Interviewer: What surface of the target does this binder cover?

Designer: The target is a DUF3108 domain-containing protein from a Marinimicrobia bacterium. The binder, a nanobody, covers a patch of aliphatic and aromatic side chains drawn from strands, helices and loops, along with a neighbouring charged stretch.

Interviewer: Here is the target sequence: MGRLFLTFITSIFLIGQNYNVNVYGISVANANLVMDSATVQLNYKTEGIANVIWPAKNAYSTWFDTTHFAFNKFTKKIKQGPLNQSITIKMEDGMLEYKKSSKKRAKSTHNLFSLMARLRSDSALDLDTKWLEFDHEGVLYNSRFLLAGQDTLSLNGRQIPCNHFRMDIRRSSDESPFYDETDRLMRYAVNENTVRQIWVEQNGIRRIIQANIIANGFPFEIVIQND

And the starting nanobody: QVQLVESVGGLVQPGDSLRLSCAASGPYLGLFDFAWFRQVPGKEREFVSHIENPGSTKYADSVEGRFTISRDSAKRTVYLQMNTLAPEDTAAYYCAARFFLAIVPPKPEYFVSWGQGTLVTVSS

Predicted starting complex, target first:
């Protein structure tokens, strides 16, 4: 009689959410997002004609504490064009460290990804209008989620009740980033002129169902593929 | 793939103006940034200006206020208007295209397509 069930393996992991990234109706990339209680992992890969023009694979990983969502570690691996970049940034006791550089940070400082994990964890009302500090690659920002309303989205014929958020980001320091060469996608994501609308399902594991992002004039539509 | 062809440059006097054009062809041009670089023999290619879709522009400090980059999407052409030219502006000028998701900053190695270059000479 089997003592160990296959359910033990499946109960350890949340299944990743797959997303299609569209610009002007053209599919340019796929993304895979895996969130567990203390980590966020985002993998991004160009597809179709975009992959022919500029093949890109980006992997971002964040570890964070479950109480304040303060991040402990961020890694980024970028393969695109002639660039093959591997970055590790650590946060320990309010010191943000990259190679020989360090910067002081508040104990509760998020990064972009641990901040996104709060969309799953916090109630929409607790998030609404609350300014939260985050670091991205050595630069400080303030951000807030604004509850714009509630929408029901249709996904493969199913109706999914969602909270509709707008996300504002403002740079809050004059510090230089730890490095100049970075992927354009993340630079767009943290830019204060970027318009961000995010739909998060109200129930279940509270997945991000869709994001509409206008960055540098490009209208990104990011839509969940699985389910 | 994007193909780029610069207009004929020229020989001009200090203080003159010159307009370069770059004809772009190929699919999905709306998904590309365009830039002008220049090169003096024996030196590396130097950033001059870039224009992002839909129209944001940036300039090197040495040309800001004198040069203007623009784009006519209907004509599939990128322009560089060069005013108040000085002998230091003598160089081969190149039009270049970069995918909109490519790496920051605008270094030559991040551009996927290049024109053949056109010589601009400002007499001393």
């Amino acid at each position: 009689m089997g003592r160990l069930f296959l359910t033990f393996i499946t109960s350890i992991f949340l299944i990743g959410q797959n997303y299609n990234v569209n610009v002007y109706g053209i599919s340019v990339a796929n993304a895979n997002l895996v969130m567990d209680s203390a980590t966020v992992q985002l993998n991004y890969k160009t597809e179709g004609i975009a992959n022919v023009i500029w093949p890109a694979k980006n992997a971002y990983s964040t570890w964070f504490d479950t109480t304040h969502f303060a991040f402990n570690k961020f890694t980024k691996k970028i393969k695109q064009g002639p660039l093959n970049q591997s970055i590790t940034i650590k946060m320990e006791d309010g010191m943000l460290e990259y190679k020989k550089s360090s910067k002081k940070r508040a104990k509760s400082t998020h990064n972009l990804f641990s901040l996104m994990a709060r969309l799953r964890s916090d109630s929409a009302l607790d998030l609404d209008t609350k300014w939260l500090e985050f670091d991205h690659e050595g630069v400080l920002y303030n951000s807030r989620f604004l509850l714009a309303g509630q929408d029901t989205l249709s996904l493969n014929g199913r109706q999914i009740p969602c909270n509709h958020f707008r996300m504002d980001i403002r740079r809050s320091s004059d510090e230089s980033p730890f490095y100049d060469e970075t992927d354009r996608l993340m630079r767009y994501a943290v830019n204060e002129n970027t318009v961000r609308q995010i739909w998060v399902e109200q129930n279940g594991i509270r997945r991000i169902i869709q994001a509409n992002i206008i960055a540098n004039g490009f209208p990104f539509e990011i839509v969940i593929q699985n389910d | 793939q994007v193909q780029l062809v610069e207009s004929v440059g020229g020989l001009v006097q200090p203080g003159d103006s010159l307009r370069l054009s770059c004809a772009a062809s190929g699919p999905y041009l709306g998904l590309f940034d365009f830039a002008w670089f220049r090169q003096v023999p024996g030196k590396e290619r130097e950033f001059v200006s870039h224009i992002e879709n839909p129209g944001s522009t940036k300039y090197a400090d040495s040309v800001e206020g004198r040069f203007t980059i623009s784009r006519d999407s209907a004509k599939r052409t990128v322009y560089l208007q060069m005013n108040t030219l000085a002998p230091e502006d003598t160089a081969a000028y190149y039009c270049a295209a970069r995918f909109f998701l490519a790496i920051v900053p605008p270094k030559p190695e991040y551009f996927v397509s290049w024109g053949q270059g056109t010589l601009v000479t400002v007499s001393s």

How should we read the results?

Designer: Structures and binding outcomes alike are computed, with no experiment behind them. Numbering is sequential along each chain, not an antibody scheme. Each design is compared with the baseline, the best one so far.

Interviewer: Can I order S56E without worrying about losing binding?

Designer: Binder Ser56, in CDR2, has no stable contact with the target. Yes, predicted binding holds steady. The glutamate only grazes target Asn216, probably too little to matter, and the baseline stays.

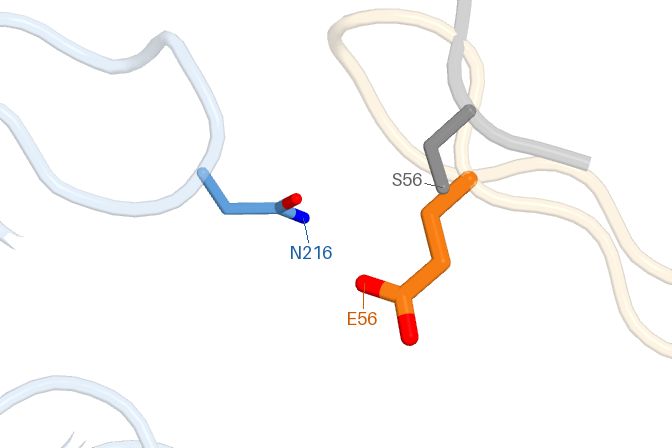
S56E near target Asn216, with the old side chain gray, the new one orange and target residues blue. Only one of the repeated predictions is pictured each time, with dashes for its possible hydrogen bonds; the discussion ignores those that don't recur across predictions.

Interviewer: Is N53L/F100R predicted to bind more tightly than the baseline?

Designer: In CDR2, Asn53 hydrogen-bonds to target Tyr24 and rests against Phe218. In CDR3, Phe100 lies against target Val23, Phe218 and Phe220, its backbone bonding to Tyr188. No, predicted binding is far weaker, and the binder has no reliable placement. A charge in that hydrophobic cluster is a plausible cause, though the two mutations can't be separated.

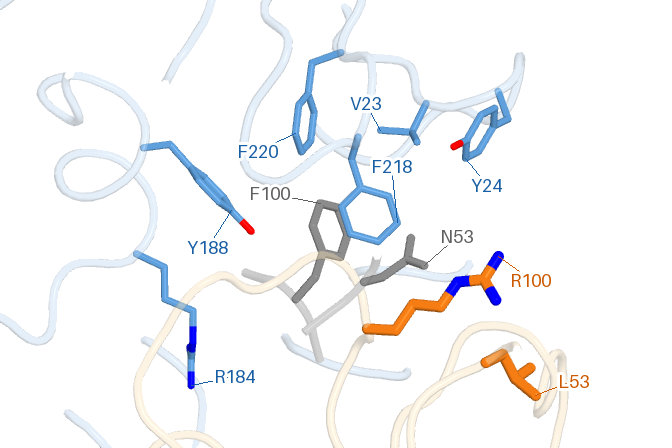
N53L/F100R with target Val23, Tyr24, Tyr188, Phe218 and Phe220.

Interviewer: Should V104W go into the affinity-maturation round?

Designer: Val104, in CDR3, pairs backbone to backbone with target Thr182 and leans on Arg184. It's optional, since modelled binding seems unaffected. Tryptophan keeps both contacts and reaches target Arg187, while contacts elsewhere come and go. The backbone bond may matter more than the side chain. Valine stays.

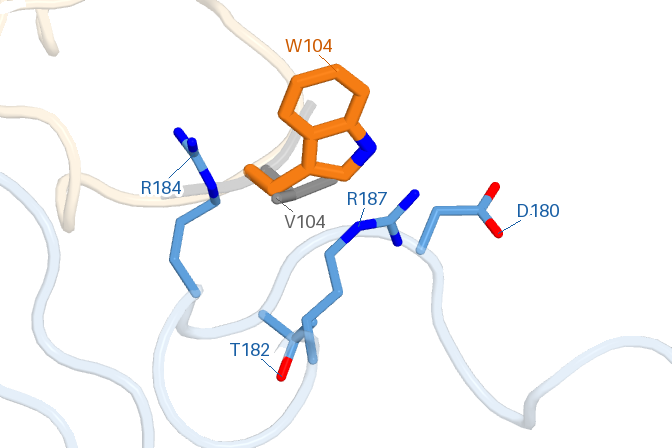
V104W with target Asp180, Thr182, Arg184 and Arg187.

Interviewer: Can you tell me whether S56F damages the interface?

Designer: This is the same CDR2 serine without a regular partner. No, it is predicted to benefit binding, and S56F joins the baseline. The ring brushes target Arg187 and Asn216. Binder Glu52 gains a hydrogen bond to target Tyr188, and binder Leu31 shifts from target Tyr24 to Ile26. A ring may settle this edge better than glutamate, but such light contacts don't fully explain the gain.

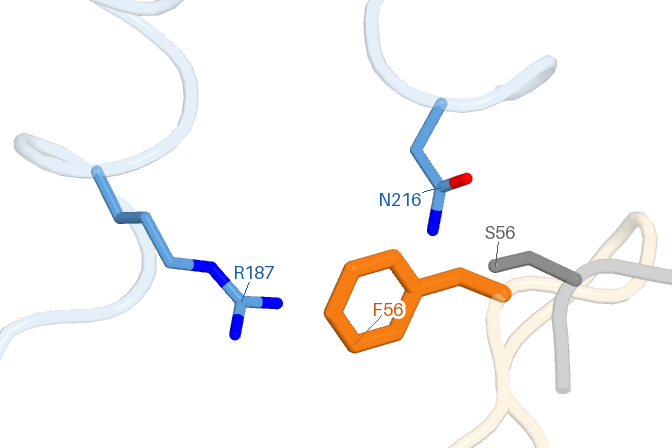
S56F with target Arg187 and Asn216.

Interviewer: If we introduce F32W/F99R, should we expect the binder to improve?

Designer: Phe32, in CDR1, touches target Ile53, and Phe99, in CDR3, covers target Ala50, Ile53 and Trp54. No, expect a steep decline. No dependable bound arrangement emerges. Arginine seems ill suited to that nonpolar surface, and tryptophan may crowd it, so either could be responsible.

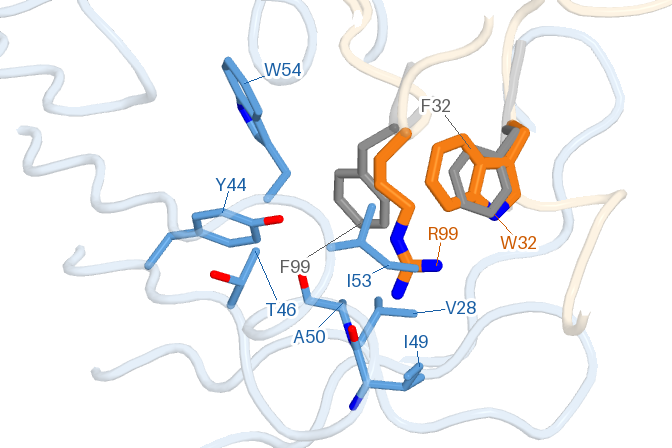
F32W/F99R laid onto the earlier design's pose, with target Ile49, Ala50, Ile53 and Trp54.

Interviewer: Can I order D33E/L101V without risking binding?

Designer: Binder Asp33 forms a salt bridge with target Arg184, and binder Leu101 nestles against target Leu185, Tyr188 and Phe220. No, predicted binding drops sharply, leaving the pose uncertain. The shorter, beta-branched valine may underfill that hydrophobic site, or the longer glutamate may fit poorly despite keeping the charge.

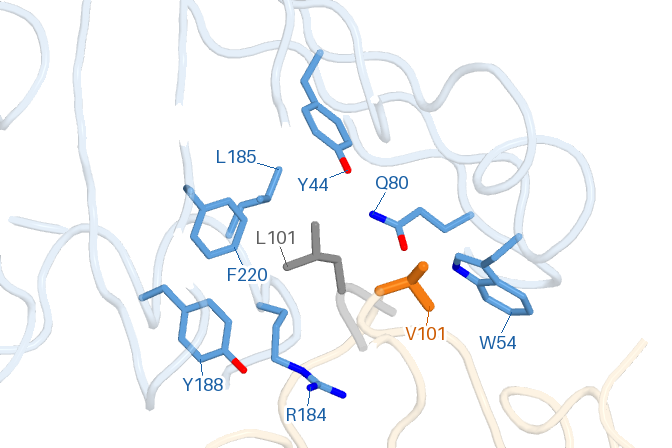
L101V laid onto the earlier design's pose, with target Arg184, Leu185, Tyr188 and Phe220.

Interviewer: Is the Y110N design expected to bind more tightly than the baseline?

Designer: Tyr110, in CDR3, spans target Trp54 and Pro82. No, computed binding is much weaker. Asparagine still meets Trp54 but loses Pro82. Binder Ile103 gains contacts with target Gln80 and Asp183, while binder Val104 loses its backbone pairing with target Thr182. The tyrosine ring may therefore help position the whole loop.

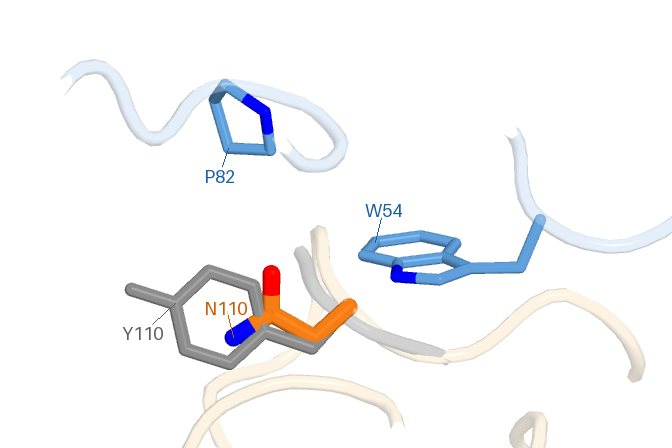
Y110N with target Trp54 and Pro82.

Interviewer: Should F32L/Y110W go into affinity maturation?

Designer: Binder Phe32 sits on target Ile53, and binder Tyr110 on target Trp54 and Pro82. No, the pair is predicted to undermine binding severely. There is no trustworthy pose to inspect. Both replacements offer hydrophobic surface, which suggests that shape also matters at one or both positions.

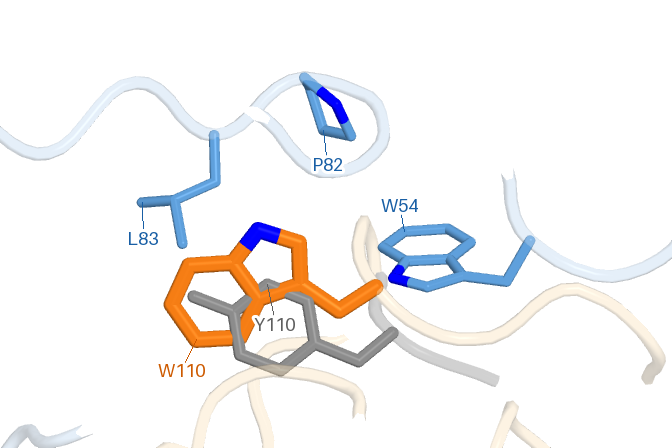
Y110W with target Trp54, Pro82 and Leu83.

Interviewer: Does P105S damage the interface?

Designer: Pro105, in CDR3, rests against target Thr182 in the baseline. No, predicted binding benefits, so P105S is carried forward with S56F. Serine hydrogen-bonds to target Glu181, plausibly helping because proline has no donor for that acidic residue. Other contacts rearrange too: binder Leu101 reaches target Val28, and binder Asn53 trades its bond to target Tyr24 for one to the Asn216 backbone.

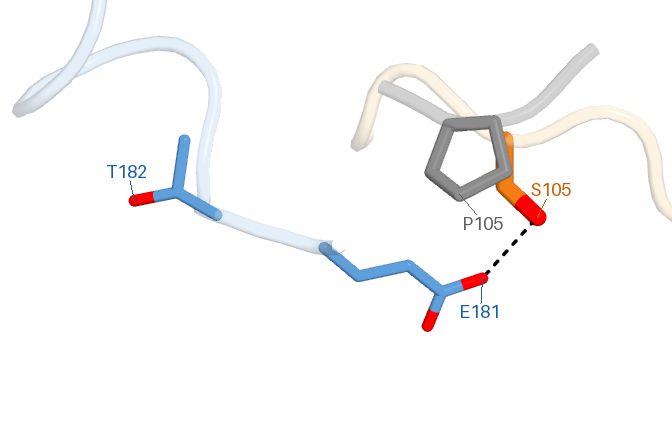
P105S with target Glu181 and Thr182.

Interviewer: Should we expect an improvement from A102E?

Designer: Binder Ala102 tucks against target Trp54, and its backbone bonds to target Arg184. No, expect a large decline, with no convincing placement of the binder. Even with an arginine nearby, the site probably lacks room for a longer, charged side chain that is costly to bury.

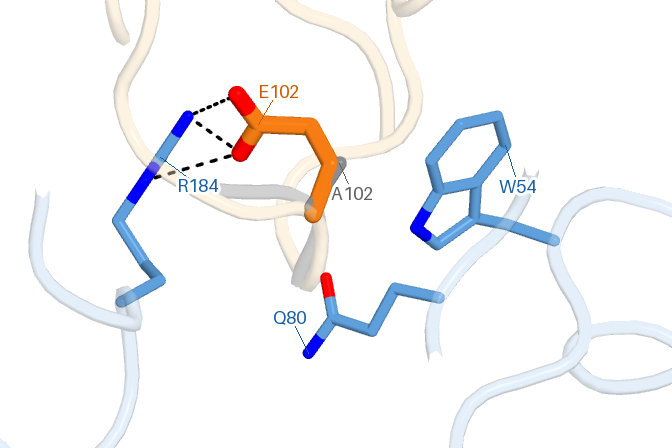
A102E with target Trp54, Gln80 and Arg184.

Interviewer: Can I order G30S without losing binding?

Designer: Gly30, in CDR1, just skims target Phe218. Yes, binding is expected to hold. Serine makes only glancing contact with target Tyr24 and Phe218, so it apparently fits without adding much. The baseline keeps glycine.

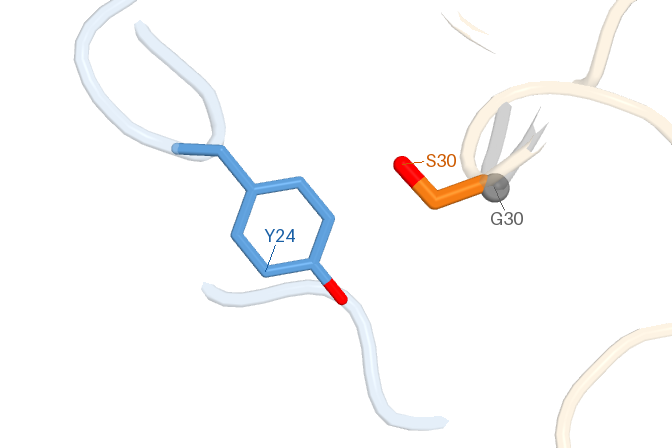
G30S with target Tyr24.

Interviewer: Is E109N predicted to make binding any tighter?

Designer: Binder Glu109 lies against target Pro82. No, predicted binding is essentially unchanged. Asparagine keeps that contact, suggesting that the negative charge contributes little here. The mutation isn't carried forward.

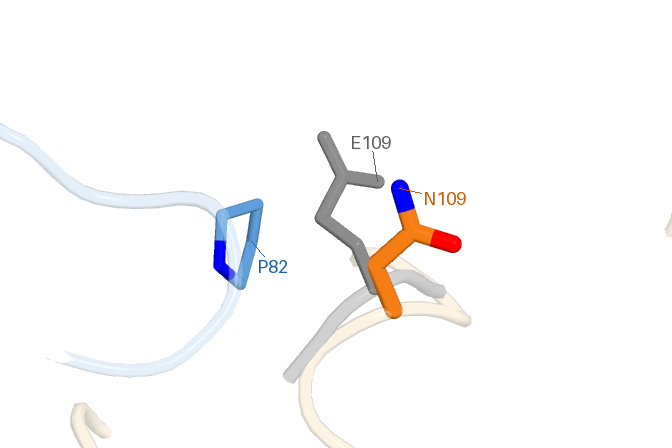
E109N with target Pro82.

Interviewer: Does V112S belong in the maturation round?

Designer: Val112, late in CDR3, touches target Trp54. No, it greatly weakens modelled binding. Serine still touches Trp54, so the contacts alone don't explain the loss. Perhaps a small hydroxyl group covers the indole ring less well than valine's methyl groups.

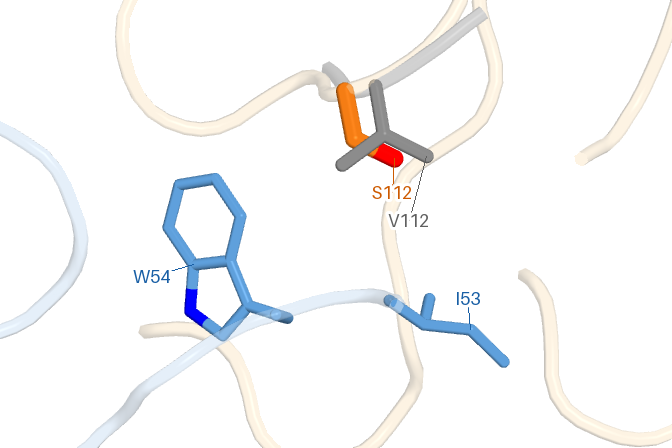
V112S with target Ile53 and Trp54.

Interviewer: Can you tell me whether F100W harms the interface?

Designer: Binder Phe100 fits among target Val23, Phe218 and Phe220, with backbone bonds to Arg184 and Tyr188. Yes, predicted binding suffers badly. Tryptophan keeps Phe220 and the Arg184 bond and leans on Arg184 and Tyr188, but loses Val23, Phe218 and the Tyr188 bond. Binder Leu101 also shifts from target Val28 to Tyr44 and Thr46. The larger ring probably can't sit where phenylalanine does.

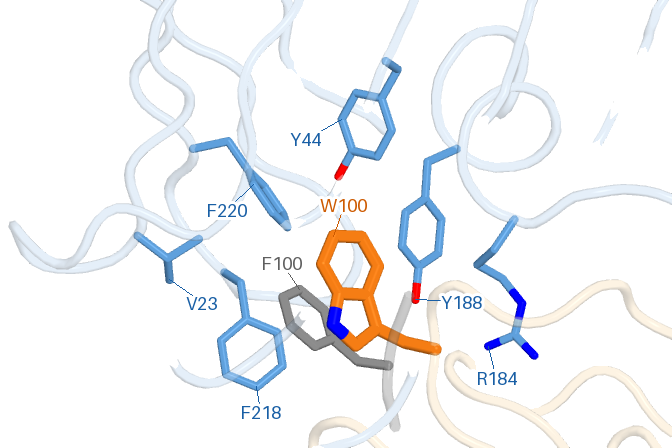
F100W with target Val23, Arg184, Tyr188, Phe218 and Phe220.

Interviewer: If we introduce D33N/P108E, should the binder improve?

Designer: Binder Asp33 has its salt bridge to target Arg184, while binder Pro108 has no lasting target contact. Yes, improvement is expected, and both enter the baseline. Asn33 only brushes target Arg184, Tyr188 and Phe218, and Glu108 finds no regular partner. Binder Leu31 leaves target Tyr24 for Val23, Ile26 and Val28, while binder Glu52 loses a salt bridge to target Arg187. The added hydrophobic packing may outweigh the lost polar contacts, but neither mutation can take the credit alone.

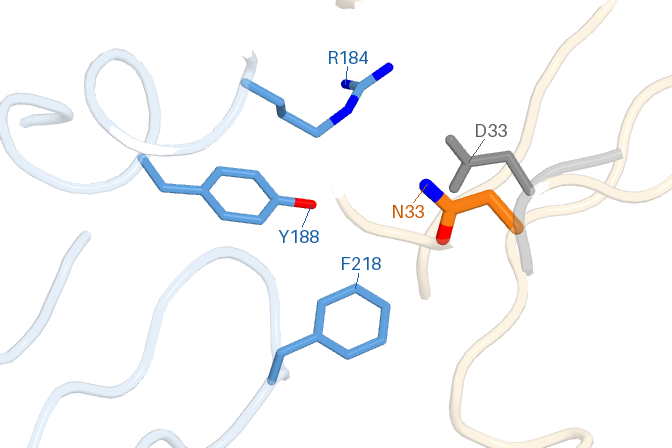
D33N with target Arg184, Tyr188 and Phe218.

Interviewer: Can I order Y28N/E109Q without worrying about binding?

Designer: Binder Tyr28 rests on target Ile26 and Ile49, and binder Glu109 on target Pro82. Yes, predicted binding stays about level. Asn28 scarcely reaches the two isoleucines, and Gln109 keeps its proline contact. Both positions seem tolerant, and the baseline is unchanged.

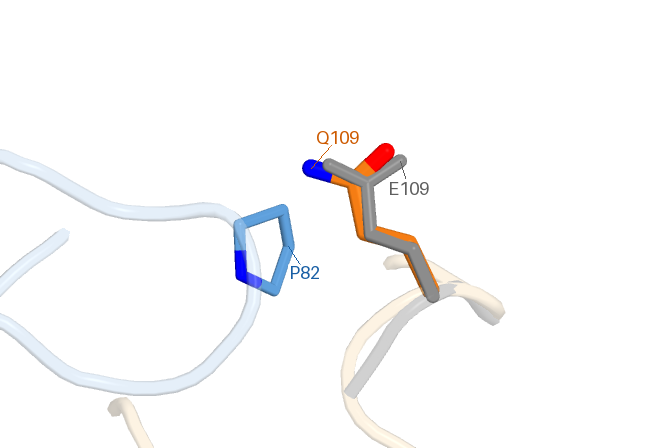
E109Q with target Pro82.

Interviewer: Which design comes out best overall?

Designer: The one carrying D33N/S56F/P105S/P108E. Its predicted binding is far better than the starting nanobody's, and its interface is modelled with confidence. Its sequence is: QVQLVESVGGLVQPGDSLRLSCAASGPYLGLFNFAWFRQVPGKEREFVSHIENPGFTKYADSVEGRFTISRDSAKRTVYLQMNTLAPEDTAAYYCAARFFLAIVSPKEEYFVSWGQGTLVTVSS

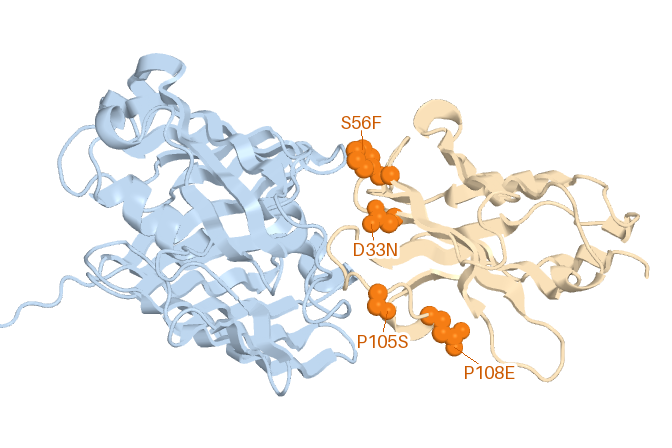
The whole final complex, with the target pale blue, the binder pale orange and side chains that differ from the start as orange spheres.

Interviewer: So what does this target want from a binder?

Designer: The predictions favor a closely fitted, hydrophobic CDR3. That means phenylalanine at binder position 100 for target Val23, Phe218 and Phe220. Around target Trp54, they favor small Ala102, aromatic Tyr110 and nonpolar Val112 on the binder. Its Phe32, Phe99 and Leu101 also look worth keeping, though that evidence comes from paired mutations.

Along the target's charged stretch, the best design has CDR3 backbone bonds to Thr182 and Arg184, with salt bridges from binder Glu52 to target Arg184 and binder Lys107 to target Glu181. The predictions also favor serine at binder position 105, phenylalanine at 56, and Asn33 together with Glu108, so a salt bridge from position 33 appears dispensable. Binder positions 28, 30, 104 and 109 tolerate the replacements tried. What the predictions disfavor is adding charge to the hydrophobic centre, swapping its side chains for small polar ones, or enlarging a ring that already fits.